Mutating a minibinder against a DUF1801 domain-containing protein

The target was a DUF1801 domain-containing protein from Bacilli.

Target sequence: MENEEVIAFIDNLGADWQVQLAKQLREMVHRTIPSVEERIQYKKPHFLKNGHYAAVISPSKDAIAFMIMNASGD

Starting binder: MSEAERRFERELRELIEEGAEGPERGRRIFIELGRERAEVYLRSPLPQRLAEAVIRYDVLGMSYPAIIRILQ

Predicted starting complex, target first:
Amino acid sequence: MENEEVIAFIDNLGADWQVQLAKQLREMVHRTIPSVEERIQYKKPHFLKNGHYAAVISPSKDAIAFMIMNASGD
Amino acid sequence: MSEAERRFERELRELIEEGAEGPERGRRIFIELGRERAEVYLRSPLPQRLAEAVIRYDVLGMSYPAIIRILQ
């Protein structure tokens, strides 16, 4: 469930406000999607519900894009 | 509350309302957070609750009436 690669990725973001925001978004995902899986994929954190993509944290120079996806597999 | 905070809040509510009107299956929602929106998100409970509602609707399939009760 927790993934050290994701934690390290977030801790190494270039701006403190990005680190704090990404931590809060990650916490919110875990709070709202029980047993969510997390991993680094395509150089950024991905969150999966039952093997289906549910959310992505996508940092850029001056922003974080938070993508929410329909995790319904079937 | 600032104009930026009002715009952010409005965007999140619109996402929830679009879901209630029967969103397309497989839709993808992008929430862009620059420094200003990040500060609003971090200090203010309402944007956090609205983002949670979007996930509950689009990822978990919660009904709109149940989500509205949580937000009130």

Every structure and change in binding described here was predicted by computation rather than measured.

The first variant put phenylalanine in place of binder Ile29, valine in place of Glu32 and tyrosine in place of Val59. Ile29 had formed a backbone hydrogen bond with target Ile68, Glu32 had touched target Ala63, and Val59 target Ile33 and Ala54. Relative to the starting design, this made a far poorer predicted binder. No reliable complex emerged. The aromatic rings may have been too bulky, but no mutation was isolated.

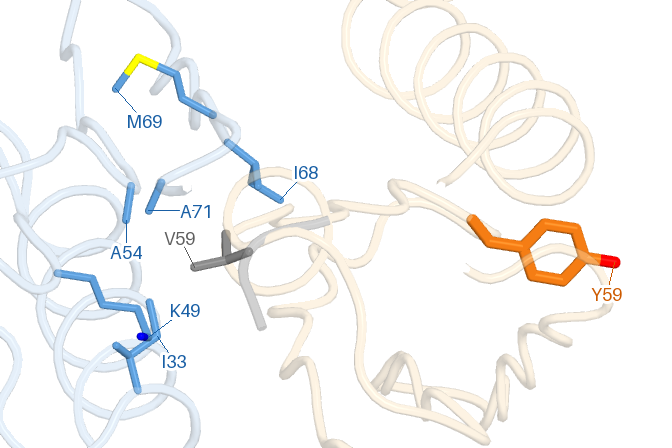
Tyrosine in place of Val59, overlaid on the earlier pose near target Ile33 and Ala54, with the old side chain gray, the new orange and target residues blue. Here and below, any dashes link polar atoms that lie close in one sampled model; the text counts only contacts that most of the models share.

Next came lysine in place of binder Arg35, leucine in place of Asp58 and alanine in place of Val59. Arg35 had rested against target Trp17, and Asp58 had grazed target Ile68 through Ala71. With these mutations, the binder was predicted to bind much more loosely. Its placement became uncertain, perhaps partly because alanine covered less of the hydrophobic patch beneath Val59.

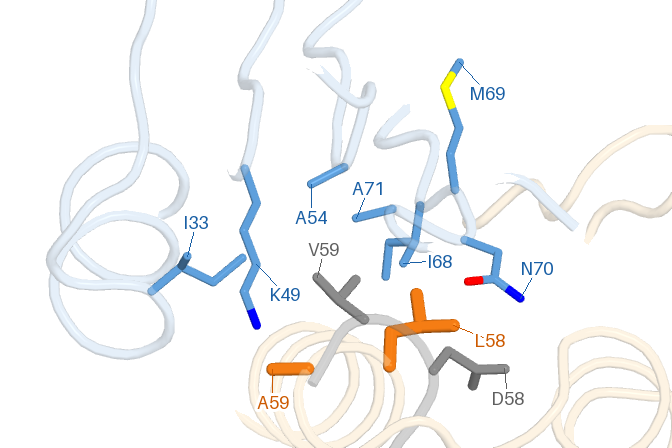
Alanine in place of Val59 and leucine in place of Asp58, near target Ile33, Ala54 and Ile68.

Valine in place of binder Ile29, the strand residue paired with target Ile68, likely made a far looser binder. No dependable pose remained. Valine keeps the same backbone, so the missing carbon may have helped hold the strand in position.

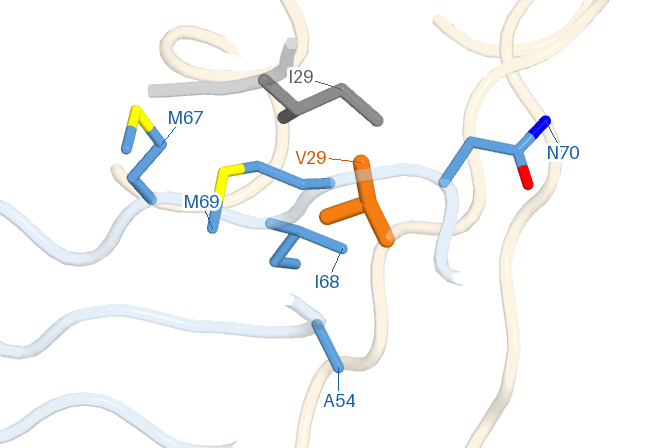
Valine in place of Ile29, overlaid on the earlier pose near target Ile68.

Another variant had proline in place of binder Phe30, which had lain against target Met67. Predicted binding deteriorated sharply, with no convincing complex. Proline lacks an amide hydrogen and restricts the backbone, so it probably distorted the pairing strand while removing an aromatic contact.

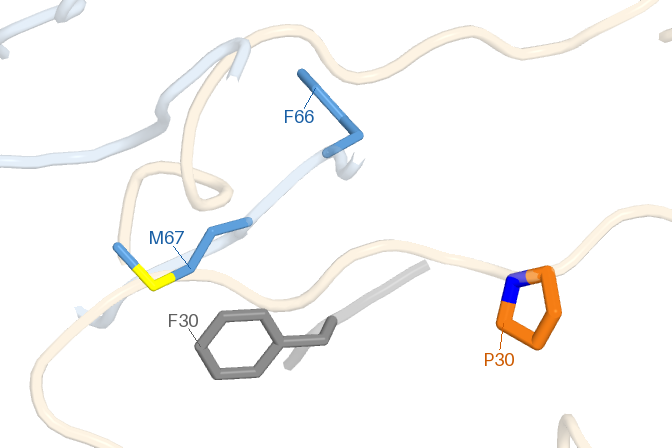
Proline in place of Phe30, overlaid on the earlier pose near target Phe66 and Met67.

Isoleucine in place of binder Val59, which had touched target Ile33 and Ala54, made an equivalent predicted binder. It kept both contacts and reached target Ile68, while small gains and losses nearby apparently balanced out. The starting sequence remained the working design.

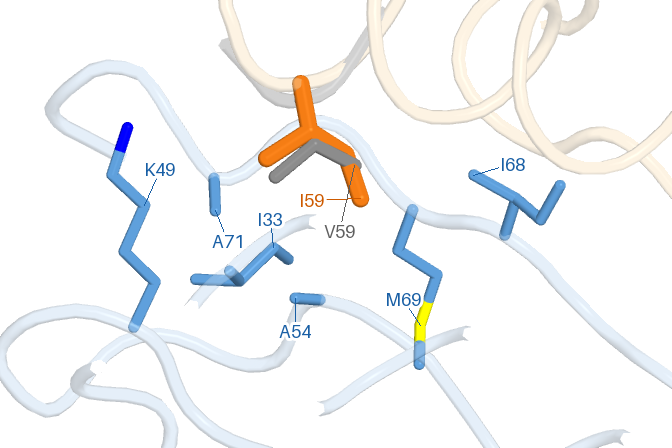
Isoleucine in place of Val59, near target Ile33, Ala54 and Ile68.

Binder Leu33 had packed against target Leu21 and Leu25 and made a backbone hydrogen bond with target Ile64. With threonine in place of Leu33, the binder was predicted to bind far more loosely and could not be placed reliably. A short, polar side chain presumably suited those leucines poorly.

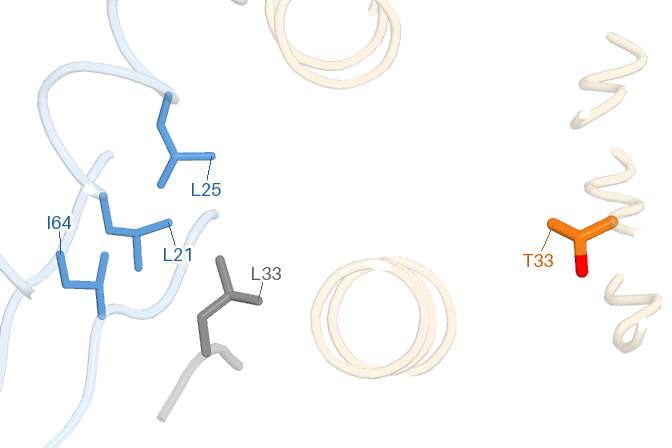
Threonine in place of Leu33, overlaid on the earlier pose near target Leu21, Leu25 and Ile64.

The next variant combined leucine in place of binder Ile31, valine in place of Leu33 and arginine in place of Val54. Ile31 had met target Phe66 through both backbone and side chain, Leu33 had covered the two target leucines, and Val54 had touched target Ile68. Together these likely made a looser binder. The backbone bonds survived and Arg54 still touched Ile68, but Leu31 and Val33 lost their side-chain packing, a plausible cause.

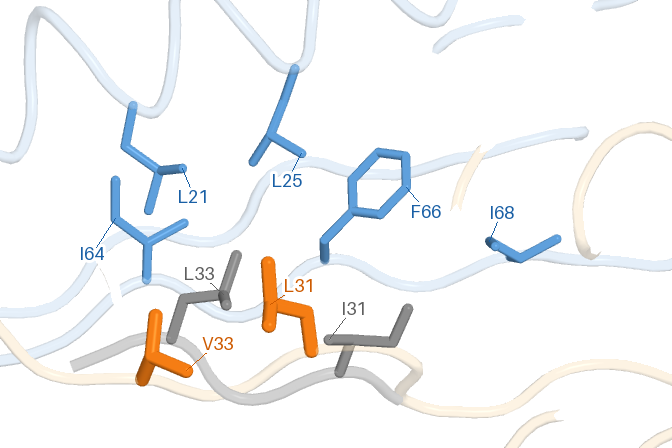
Valine in place of Leu33 and leucine in place of Ile31, near target Leu21, Leu25 and Phe66.

Then came arginine in place of binder Phe30, proline in place of Arg35 and isoleucine in place of Asp58. The originals had touched target Met67, Trp17 and, faintly, the stretch around Asn70, respectively. Predicted binding deteriorated. The binder sat differently, and none of the new residues held a lasting target contact. Losing the packing on Met67 and Trp17 may have unseated it.

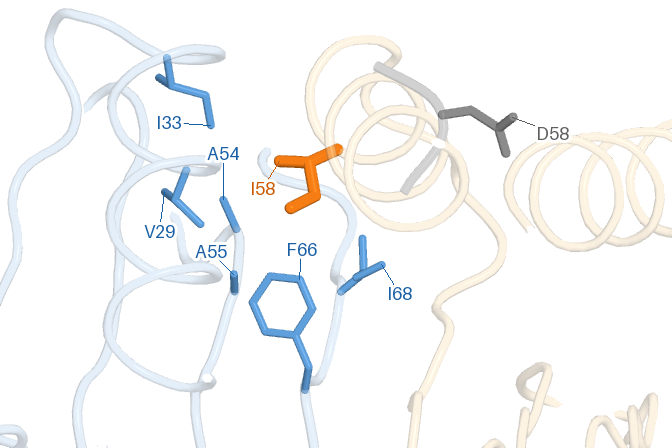
Isoleucine in place of Asp58, with the old binder overlaid on the new pose, near target Ile33, Phe66 and Ile68.

Leucine in place of binder Arg27, a loop residue that had only brushed target Ile68, Met69 and Asn70, made a much poorer predicted binder. No trustworthy pose emerged, a result those faint contacts did not explain.

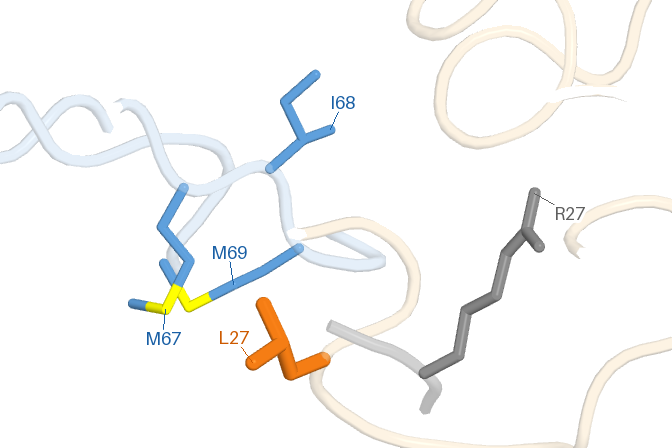
Leucine in place of Arg27, overlaid on the earlier pose near target Ile68 and Met69.

Binder Arg28 had lain across target Met67 and Met69. With methionine in place of Arg28, the binder was predicted to bind about as before. Both contacts persisted, suggesting that a long, flexible side chain mattered more than charge. The working design kept arginine.

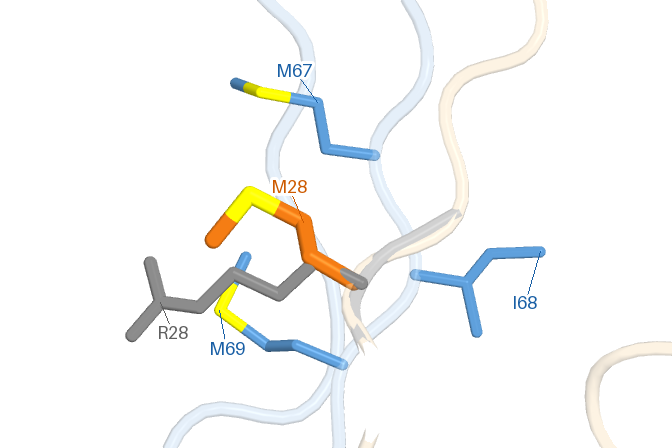
Methionine in place of Arg28, near target Met67 and Met69.

Another variant carried leucine in place of binder Ile29, leucine in place of Ile31 and asparagine in place of Arg35, whose target partners had been Ile68, Phe66 and Trp17. It was likely a far looser binder, with no settled pose. Leucine favors strands less than isoleucine does, so the pairing strand may have suffered, though asparagine could also have contributed.

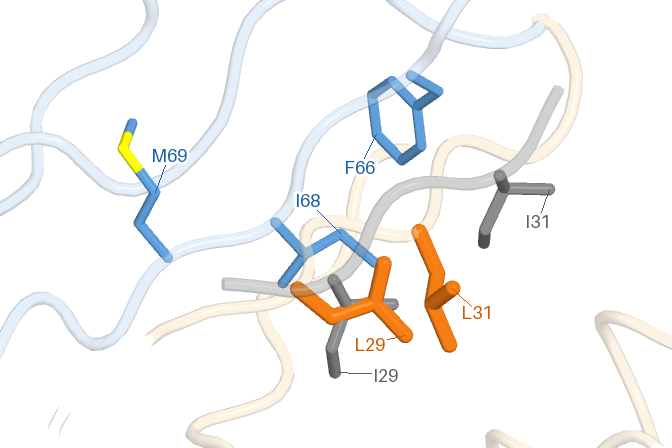
Leucines in place of Ile29 and Ile31, overlaid on the earlier pose near target Phe66 and Ile68.

Valine in place of binder Gly19 and arginine in place of Pro23 came with phenylalanine in place of Arg28. Of the originals, only Arg28 had consistently touched the target, at Met67 and Met69. Predicted binding deteriorated greatly, leaving the binder's position unresolved. Replacing glycine and proline may have reshaped the approach to the strand, but the ring's effect could not be separated.

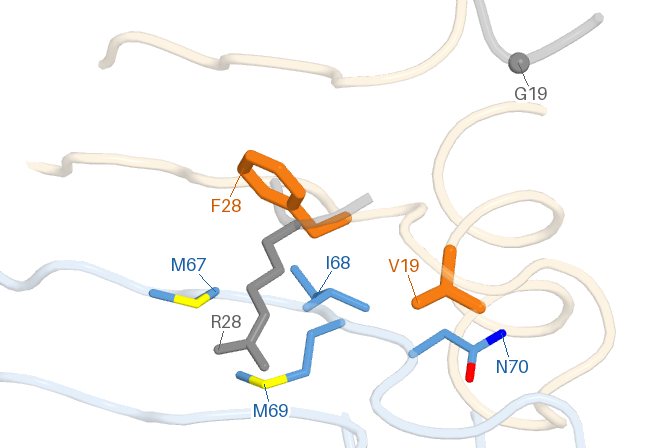
Phenylalanine in place of Arg28 and valine in place of Gly19, near target Met67 and Met69.

Leucine in place of binder Ile29, the backbone partner of target Ile68, made a poorer predicted binder on its own. It kept the hydrogen bond and added packing against Ile68, but binder Leu33 lost target Leu25. Since valine had also fared badly, this position seemed to need isoleucine's particular size and shape.

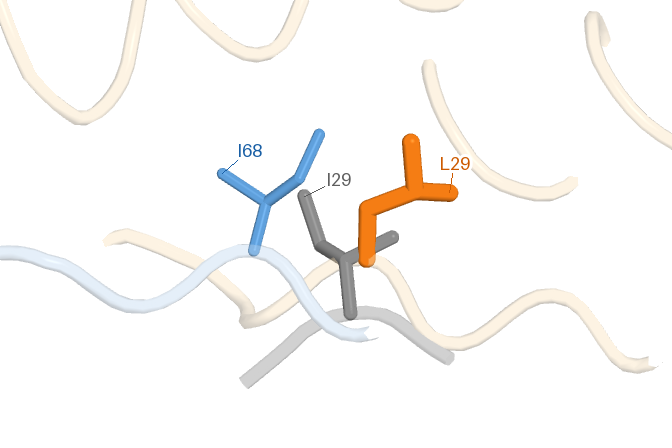
Leucine in place of Ile29, beside target Ile68.

With proline in place of binder Arg28, which had spanned target Met67 and Met69, the binder was predicted to bind far more loosely. No credible complex formed. Unlike methionine, proline probably could not reach across both residues, and it may have strained the entry to the strand.

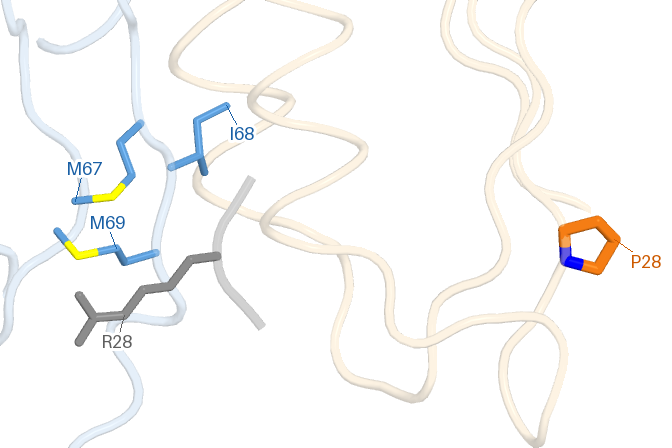
Proline in place of Arg28, overlaid on the earlier pose near target Met67 and Met69.

Glutamate in place of binder Gly22, a loop residue with no regular target contact, likely made a tighter binder. Glu22 also stayed clear of the target, but binder Asp58 gained a hydrogen bond with target Asn70 involving the backbone. The benefit was presumably indirect, perhaps from a less flexible loop. This variant became the working design.

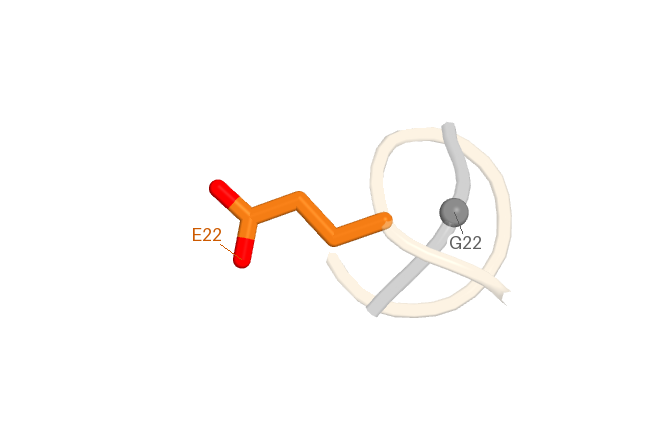
Glutamate in place of Gly22, with no target residue close enough to be drawn.

The next variant had isoleucine in place of binder Leu33, which had packed against target Leu21 and Leu25. Predicted binding deteriorated relative to the new working design. Both contacts and the backbone bond to target Ile64 remained, so the contacts offered little explanation. Like threonine and valine, isoleucine branches close to the backbone, a shape that may have fitted poorly here.

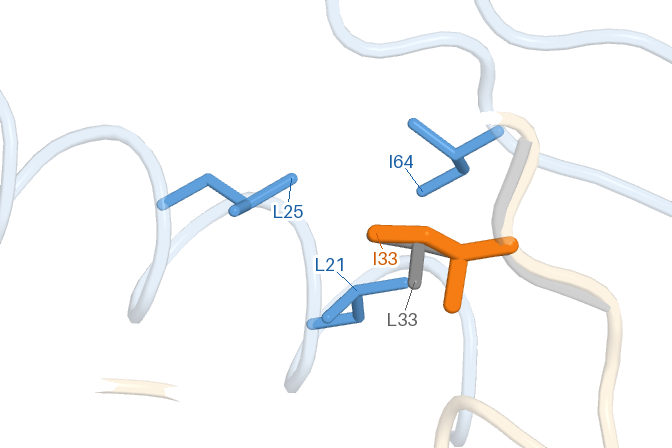
Isoleucine in place of Leu33, near target Leu21, Leu25 and Ile64.

Tyrosine in place of binder Phe30 and threonine in place of Ile31 were joined by valine in place of Ala38. Phe30 had touched target Met67, Ile31 target Phe66, and Ala38 target Trp17 and Leu21. The combination made a far poorer predicted binder, lacking a reliable pose. Added hydroxyls beside hydrophobic partners, or crowding at position 38, could have been responsible.

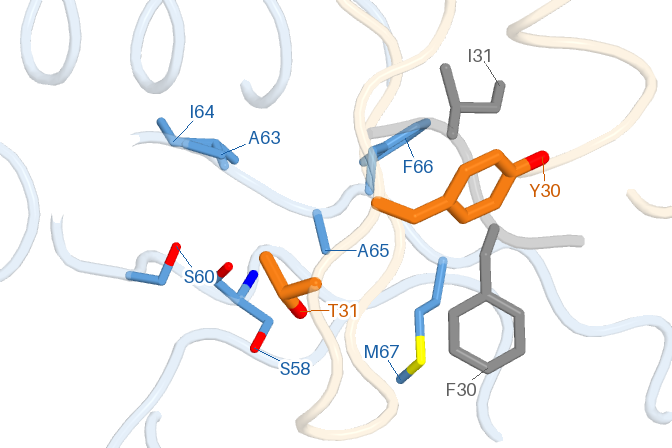
Threonine in place of Ile31 and tyrosine in place of Phe30, overlaid on the earlier pose near target Phe66 and Met67.

Another variant had glutamate in place of binder Ala4, serine in place of Glu18 and leucine in place of Ile55. Only Ile55 had held target contacts, with Met28, Ile33, Phe66 and Ile68. With these mutations, the binder was predicted to bind more loosely. Leu55 traded target Ile33 and Phe66 for Val29 and Thr32, and binder Asp58 lost its bond to target Asn70. Poorer filling of this hydrophobic site was plausible, although the distant mutations may have contributed.

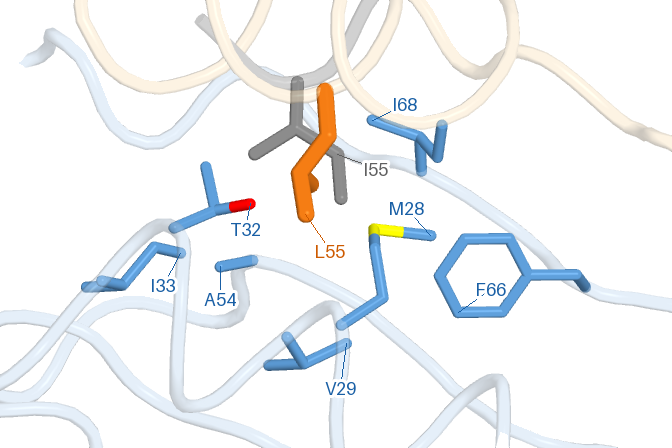
Leucine in place of Ile55, near target Met28, Val29, Thr32, Ile33, Phe66 and Ile68.

Next came lysine in place of binder Glu32, tyrosine in place of Leu33 and alanine in place of Arg35. The originals had touched target Ala63, the Leu21 and Leu25 pair, and Trp17, respectively. Together these likely made a far tighter binder than the working design, which this variant replaced. All those contacts and the backbone bond to target Ile64 persisted, while binder Ile31 gained target Ile68 and binder Ile55 gained target Thr32. Tyrosine's ring may have covered the leucines more fully, but no variant isolated its contribution.

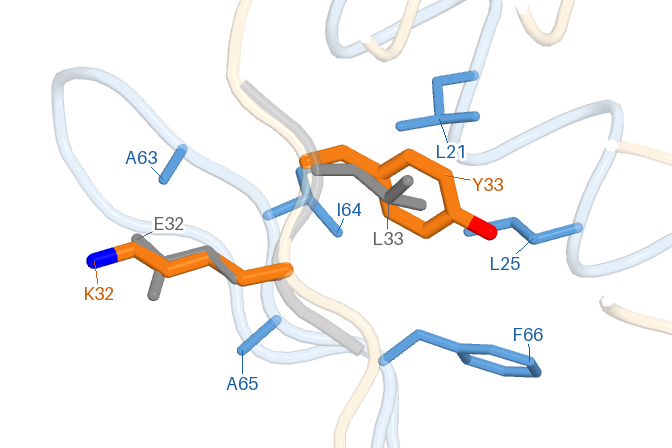
Tyrosine in place of Leu33 and lysine in place of Glu32, near target Leu21, Leu25 and Ala63.

The best design overall therefore carried Glu22, Lys32, Tyr33 and Ala35. It had a confidently modelled interface and was predicted to bind far better than the start.

Final binder: MSEAERRFERELRELIEEGAEEPERGRRIFIKYGAERAEVYLRSPLPQRLAEAVIRYDVLGMSYPAIIRILQ

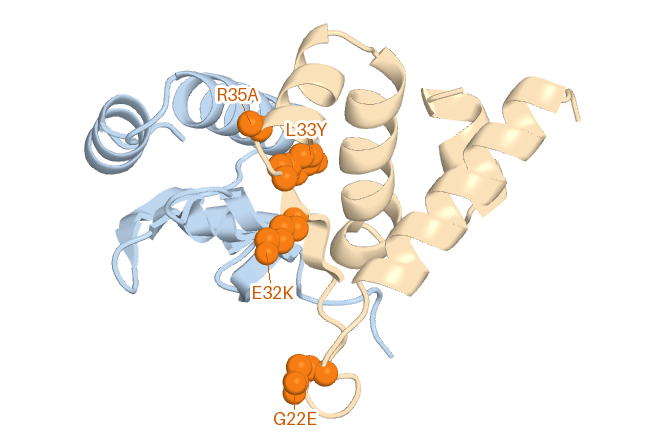
The final complex, with the target pale blue, the binder pale orange and side chains differing from the start as orange spheres.

The predictions favored a binder strand whose positions 29, 31 and 33 paired through the backbone with target Ile68, Phe66 and Ile64. They favored isoleucine at 29 and 31, phenylalanine at 30 against target Met67, and a long, flexible side chain at 28. Position 33 did best with leucine or, alongside Lys32 and Ala35, tyrosine against target Leu21 and Leu25. In the binder's helices, Ala35 and Ala38 met target Trp17, Tyr41 met the same leucines, and Ile55 met target Met28, Ile33, Phe66 and Ile68, while position 59 accepted valine or isoleucine. Outside the contact surface, glutamate was favored over glycine at 22.

The predictions argued against proline at binder positions 28 and 30, leucine at 27, valine or leucine at 29, and side chains branched close to the backbone at 33.